# Tuning a nanobody against a bacterial four helix bundle protein

The target is a bacterial four helix bundle protein: MNLEELEVYQLSMEFGENIWNIVAKWNYFEKDTVGKQLVKSADSIAANLSEGFGRYFYKENRQFCYYSRGSLFEARTWITKAHNRKLINENDFNKFIESLDYIGKKLNNYIKSIGKNQ

The starting nanobody, numbered sequentially rather than by an antibody scheme, is: EVQLVESGGGLVQAGGSLRLSCAASGRTDSIVLVGWFRQAPGKERTFVARILWSFGSTYYADSVKGRFTISRDNAKNTVYLQMNSLKPEDTAIYYCAAPSKDSDGEGYDYWGQGTQVTVSS

Computed backbone of the complex, before any changes:
């Protein structure tokens, strides 16, 4: 199985692009503060998955998946702050939260699958 | 809770085109994404393409990339699969499917009845 075939990786990459597209519309102050943190945490979801996928040992892969899950919750925080500061509207906020909840479920299932020859 | 209905299947010559529709009804606010799958005679169901409901991001199986295009019209609660440059190996029953919002992230919970696509050589 190639990294690009991993569904949670696909979804995480798409999430990062969606965040980028929203943040790209913000003014300089917003980009340089909230935007910087949000883009970093959003992109880290997939980045940590890919790093774990390249590890020889299952325990290392799982650890990077935990880092990915940590980044997912950090992105949720920055999305919430962006919403509270009126940088994203209610509709987009709800869409992002739904995406993160779904990615979180796929990530948990992936973690469970690591090391199982089933 | 969510109902999916496919349409647009039929018989077409190799090299031809078809457009499939997947109409969603019921609690459509619970849809996260819609996927297209196909099942050739005597084979297991395989993934074709999917689209995220809210953001419209797409993903395609390698076998259809460049030939098929998935799109959505959220005002009509409908997802489309435009199939171009059809080959006999595309012959299958095509299904649309969506996961439940309440699922644990394993698989798809809502499935349509399927629509037959037959590509003659």
């Amino acid at each position: 199985m190639n990294l690009e075939e991993l569904e949670v990786y696909q979804l995480s990459m798409e999430f990062g692009e969606n965040i980028w597209n929203i943040v790209a519309k913000w003014n300089y102050f917003e980009k340089d503060t909230v935007g910087k943190q949000l883009v970093k945490s959003a992109d880290s979801i997939a980045a940590n998955l890919s790093e774990g996928f390249g590890r020889y040992f299952y325990k290392e892969n799982r650890q990077f998946c935990y880092y990915s899950r940590g980044s997912l919750f950090e992105a949720r925080t920055w999305i919430t702050k962006a919403h509270n500061r009126k940088l994203i509207n209610e509709n987009d906020f709800n869409k992002f939260i739904e995406s993160l909840d779904y990615i979180g479920k796929k990530l948990n299932n992936y973690i469970k699958s690591i090391g199982k020859n089933q | 809770e969510v109902q999916l209905v496919e349409s647009g299947g039929g018989l077409v010559q190799a090299g031809g085109s078809l457009r499939l529709s997947c109409a969603a009804s019921g609690r459509t606010d619970s849809i996260v994404l819609v996927g297209w799958f196909r099942q050739a005679p005597g084979k297991e169901r395989t993934f074709v393409a999917r689209i995220l409901w809210s953001f419209g991001s797409t993903y395609y199986a390698d076998s259809v990339k460049g030939r098929f295009t998935i799109s959505r019209d959220n005002a009509k609660n409908t997802v489309y699969l435009q199939m171009n440059s059809l080959k006999p190996e595309d012959t299958a029953i095509y299904y649309c499917a969506a996961p439940s919002k309440d699922s644990d992230g394993e698989g798809y919970d809502y499935w349509g009845q399927g629509t037959q696509v037959t590509v003659s050589s």

All structures and binding outcomes here are computational predictions, and none has been measured.

## CDR2 and target E14 and N18

The first mutant, F55S, is a poorer predicted binder than the starting design. In CDR2, F55 rests against target N18, K95 and F96. With serine there, the nanobody cannot be placed reliably, which suggests that it depends on the ring's broad nonpolar surface.

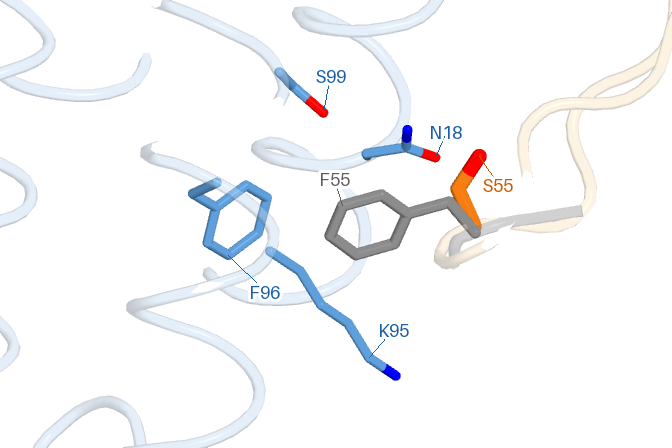
F55S is laid onto the earlier pose beside target N18, K95, F96 and S99, with the old side chain gray, the new one orange and target residues blue. Throughout, dashed lines are the polar contacts of just the one model drawn; the text follows the consensus of the predictions, so the two can differ.

S57D increases predicted affinity and gives us a new working design. This CDR2 serine lies against target E14, and aspartate keeps that contact while adding a hydrogen bond to target N18. Here the bond apparently outweighs the cost of bringing two negative charges together.

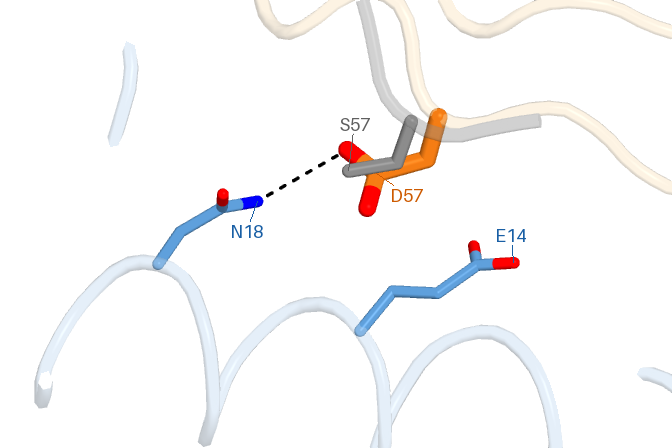
S57D is shown with target E14 and N18.

## CDR1, CDR2 and target E98

V32I makes a better predicted binder and is carried forward. In CDR1, V32 touches target Y102. Isoleucine, one carbon larger, also reaches target E98, so the gain plausibly comes from filling a little more space.

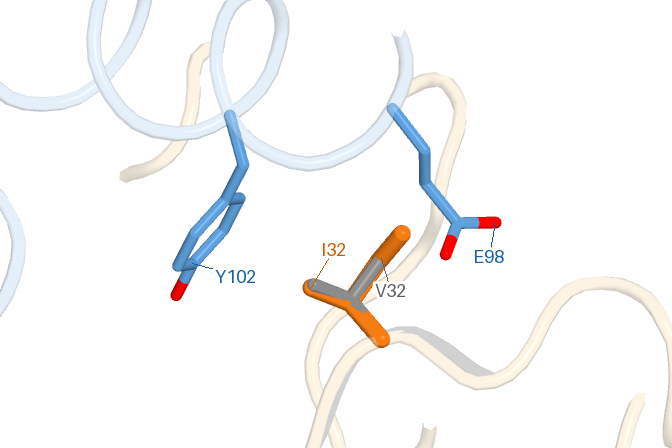
V32I is shown with target E98 and Y102.

With S54L, predicted affinity decreases, and the swap is dropped. S54 in CDR2 touches target K95 and hydrogen bonds to target E98. Leucine contacts both and gains a backbone hydrogen bond to K95, but it has no hydroxyl to offer E98, and binder I32 loses its E98 contact too. In this setting, the trade seems unfavorable.

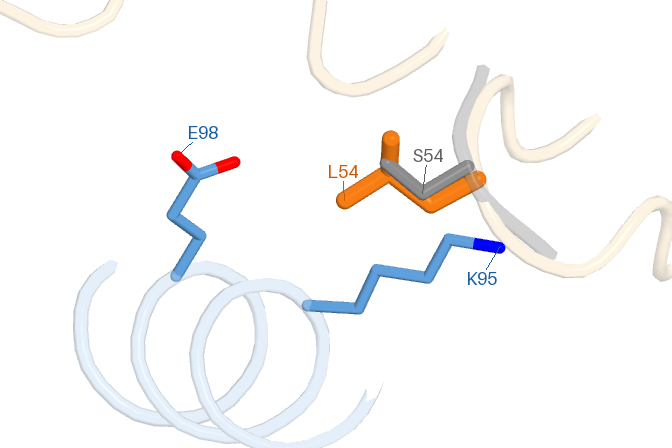
S54L is shown with target K95 and E98.

D29S/L52N is a poorer predicted binder than the working design. D29 in CDR1 only grazes target E98, while L52 in CDR2 sits against target L11, and neither replacement holds a steady contact. Binder I32 also loses target E98, and binder S103 and G105 lose backbone hydrogen bonds to target K105 and N109, respectively. The cost cannot be assigned to either swap alone.

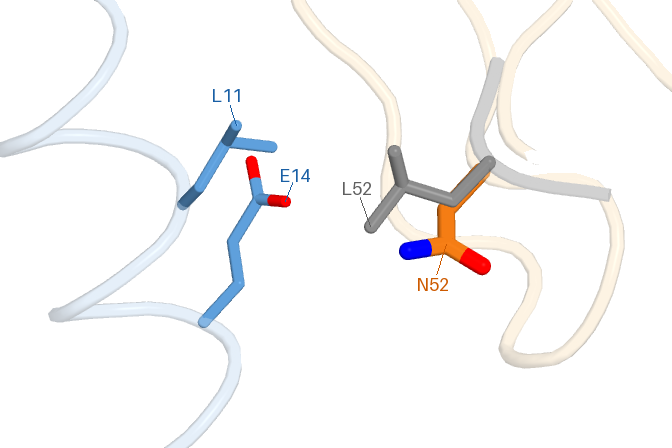
L52N is shown with target L11 and E14.

## Along CDR2

R50S sharply decreases predicted affinity. Binder R50 forms a salt bridge with target E14 and a hydrogen bond with target Q10. Serine is uncharged and probably too short to replace either, and no dependable binding pose emerges.

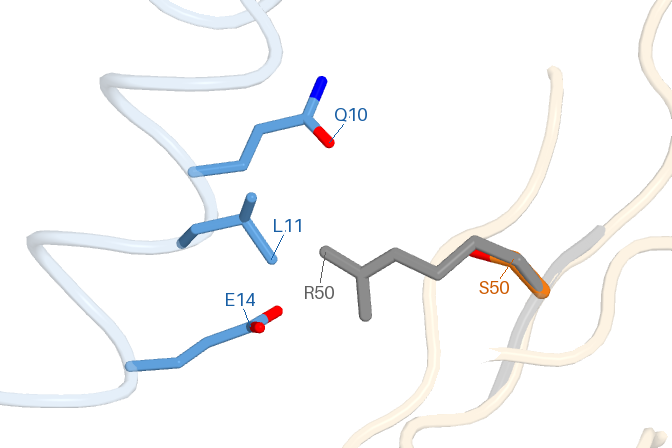
R50S is laid onto the earlier pose beside target Q10, L11 and E14.

D29S/S54L gives a poorer predicted binder, so the working design still carries just V32I/S57D. Binder position 29 loses its faint touch on target E98. L54 lies against target K95 and E98 without serine's hydrogen bond, and binder I32 again parts from E98. This resembles S54L alone, with no sign of a rescue by D29S.

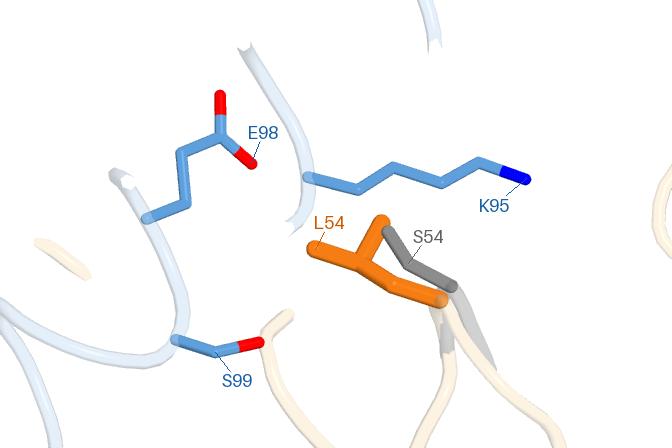
S54L is shown with target K95, E98 and S99.

## CDR3 and target N109

L33N/G105Q is a much poorer predicted binder. L33 in CDR1 leans on target Y102, while G105 in CDR3 makes backbone hydrogen bonds to target K106 and N109. The mutant has no reliable pose. Losing a nonpolar contact could be responsible, as could adding a side chain where the loop runs close to the helix.

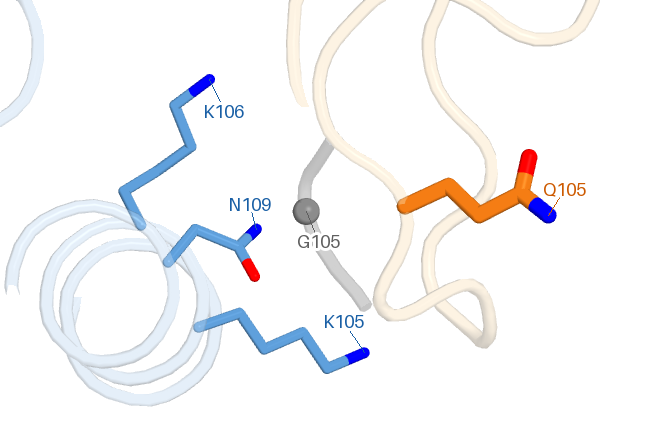
G105Q is laid onto the earlier pose beside target K105, K106 and N109.

For G105Y/Y108H, predicted affinity decreases steeply. The same glycine is replaced, along with CDR3's Y108, which only brushes target E7, and again the complex cannot be modelled with confidence. Both G105 mutants are consistent with a need for glycine's small size, but neither isolates it.

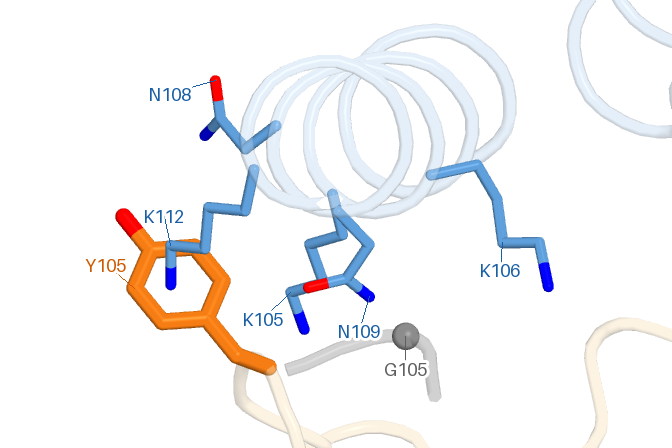
G105Y is laid onto the earlier pose beside target K105, K106, N108, N109 and K112.

## CDR2 across the target helices

F55N makes a far poorer predicted binder. Removing the ring that meets target N18, K95 and F96 again leaves no convincing pose. Like serine, asparagine seems too small and polar to cover this patch.

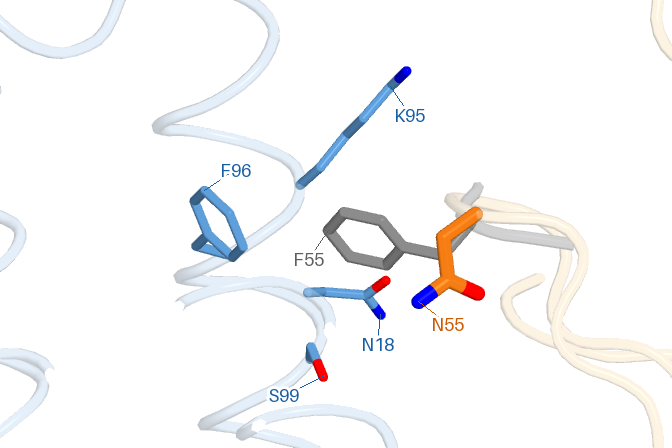
F55N is laid onto the earlier pose beside target N18, K95, F96 and S99.

L52N/S54L increases predicted affinity, and both swaps join the working design. Binder position 52 trades its contact with target L11 for a hydrogen bond to target E14. L54 gives up serine's hydrogen bond but spreads across target K95, E98 and S99. Elsewhere, binder L33 picks up target L11 and binder F55 reaches target S99, although binder Y59 loses its hydrogen bond to target Q10.

S54L lost on its own, and L52N lost alongside D29S. Together they may let the loop settle differently, a reminder that a swap's value depends on its neighbors.

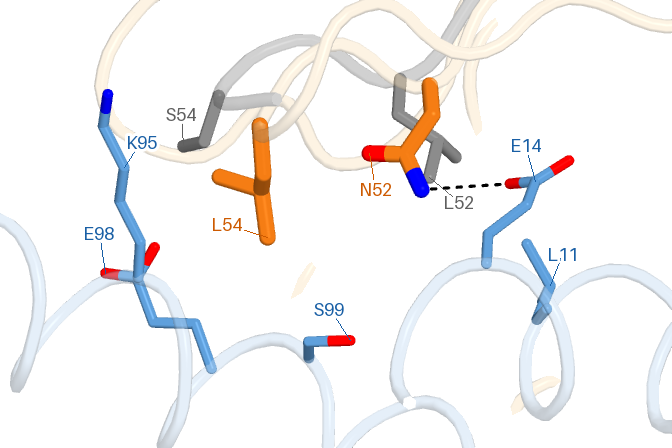
L52N/S54L is shown with target L11, E14, K95, E98 and S99.

D57S/P99G is a better predicted binder and becomes the working design. Restoring binder S57 sacrifices the bond to target N18, but replaces the like-charge pairing with target E14 by a hydrogen bond. In CDR3, G99 keeps little of proline's contact with target Y102. Binder S103 now meets that tyrosine, binder Y108 rests on target E7, and binder G107 makes a backbone hydrogen bond to target K106, while binder D104 loses its bond to target N109. Glycine may free the loop to rearrange, though the two swaps' effects cannot be separated.

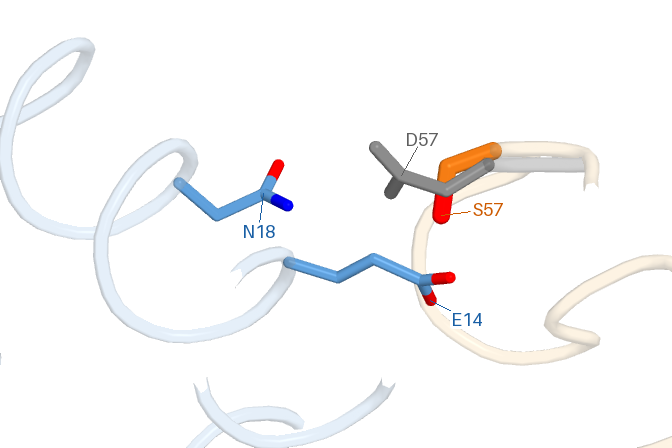
D57S is shown with target E14 and N18.

F55W leaves predicted affinity about the same, so phenylalanine stays. Tryptophan still covers target N18, K95 and F96, and it hydrogen bonds to target S99. Binder L54 loses S99 but gains a backbone hydrogen bond to K95, and binder Y59 regains its bond to target Q10. Set beside serine and asparagine, this suggests that a large aromatic surface is what matters.

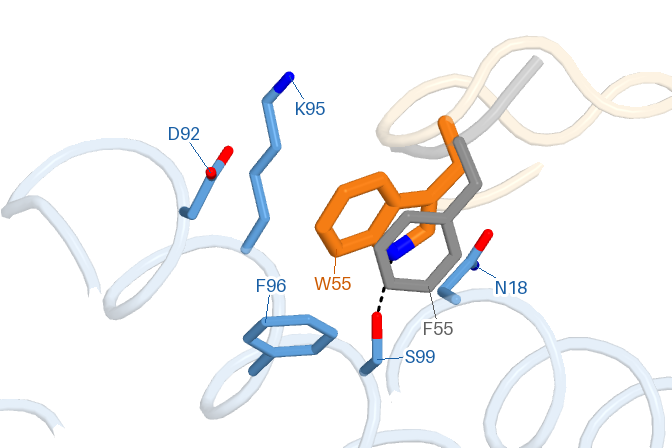
F55W is shown with target N18, D92, K95, F96 and S99.

N52R/L54D is a comparable predicted binder and is not kept. R52 forms a salt bridge with target E14 and hydrogen bonds to target S99 and the backbone of target L11. Binder position 54 shifts from target E98 and S99 to K95. Meanwhile, binder S57 loses its bond to E14, and binder F55 exchanges target S99 for D92. The gains and losses appear to cancel.

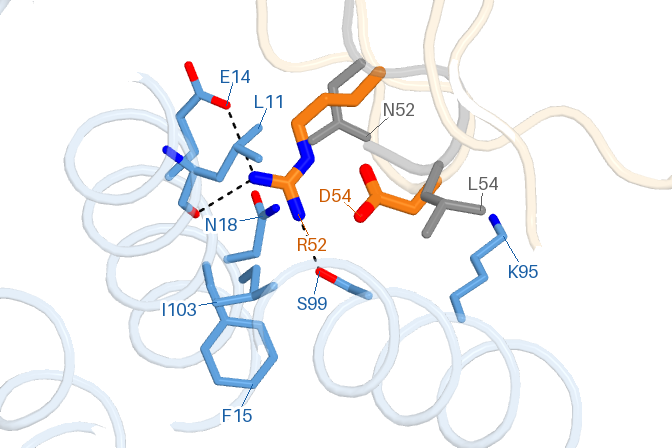
N52R/L54D is shown with target L11, E14, F15, N18, K95, S99 and I103.

With N52L/G99V, predicted affinity decreases greatly, and the pose becomes uncertain. Leucine cannot make N52's hydrogen bond to target E14, and branched valine may strain CDR3 where G99 skims target Y102. Earlier designs held a pose with L52, which casts suspicion on valine or the combination without proving either.

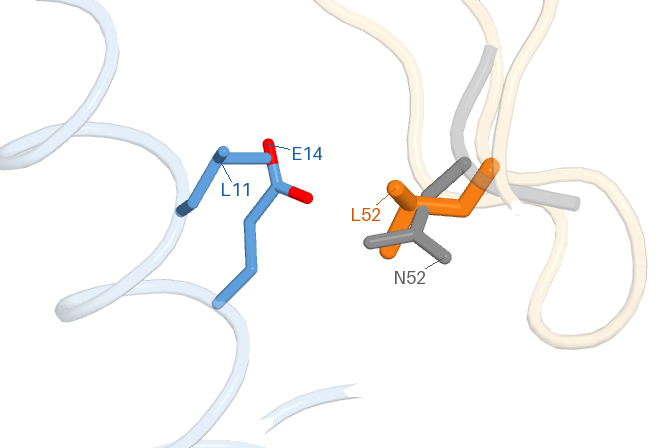
N52L is laid onto the earlier pose beside target L11 and E14.

## The target's N-terminal end

Y59Q/S100I makes little difference to predicted affinity, and the working design stands. In CDR2, glutamine keeps Y59's contact with target Q10 but loses its hydrogen bond to the backbone of target E4. CDR3 position 100 hardly reaches target Y102 with either side chain. Both positions seem to tolerate some change.

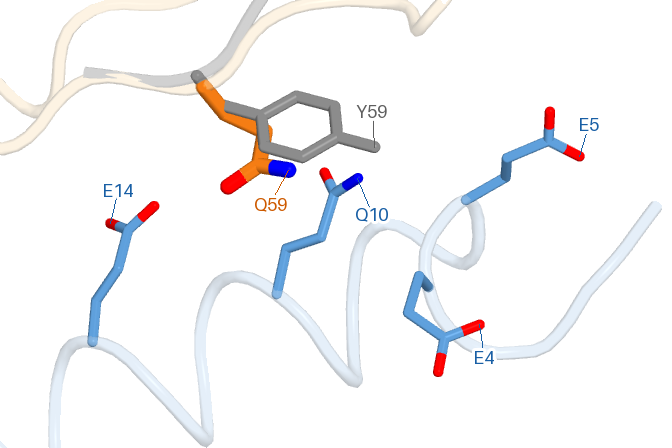
Y59Q is shown with target E4, E5, Q10 and E14.

Y108V is a much poorer predicted binder and is discarded. In the working design, Y108 of CDR3 lies against target E7 and hydrogen bonds to it. Valine makes no lasting target contact, and binder S103 loses target Y102. The tyrosine probably both grips the target and supports the loop.

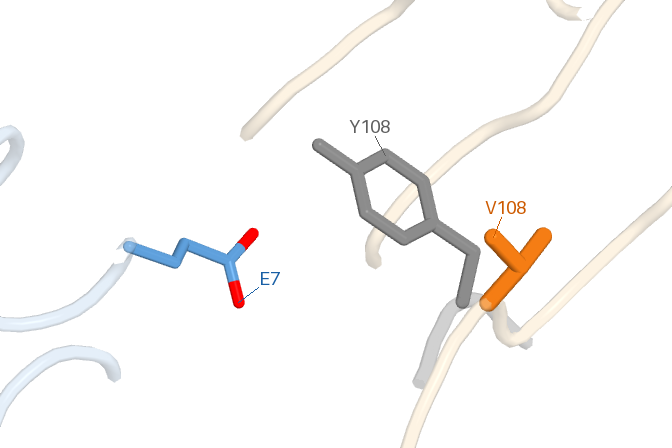
Y108V is shown with target E7.

## What this target wants

The best design carries V32I/L52N/S54L/P99G, with position 57 back at serine. It is a far better predicted binder than the start, with a confidently modelled interface.

Its sequence is: EVQLVESGGGLVQAGGSLRLSCAASGRTDSIILVGWFRQAPGKERTFVARINWLFGSTYYADSVKGRFTISRDNAKNTVYLQMNSLKPEDTAIYYCAAGSKDSDGEGYDYWGQGTQVTVSS

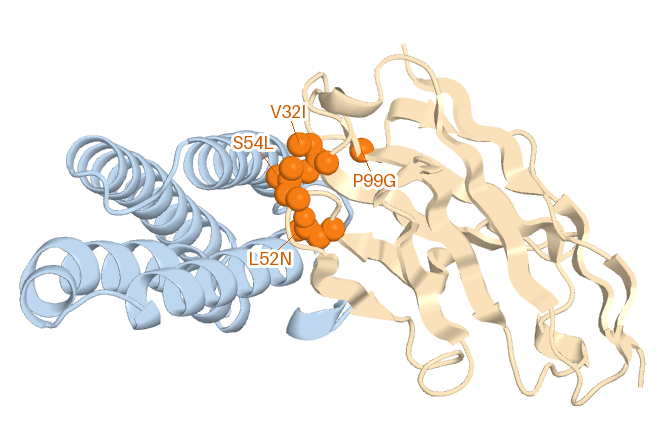
The final complex is shown with the target pale blue, the binder pale orange and the side chains that differ from the start as orange spheres.

The predictions favor an aromatic residue at binder position 55 against target N18, K95 and F96, arginine at 50 to pair with target E14, and tyrosine at 108 to reach target E7. Around E14, they favor neutral hydrogen bonding from binder N52 and S57, with N52 accompanied by L54. They also favor nonpolar binder I32 and L33 against target Y102, and a CDR3 whose backbone can bond to target K105, K106 and N109. Glycines at binder positions 99 and 105 appear to suit that loop, though they were only tested in paired swaps.

The changes to avoid, on these predictions, are small polar residues at binder positions 50 and 55, valine at 108 and, more tentatively, bulk at 105, valine at 99 or a polar residue at 33. Positions 52 and 54 are best judged together.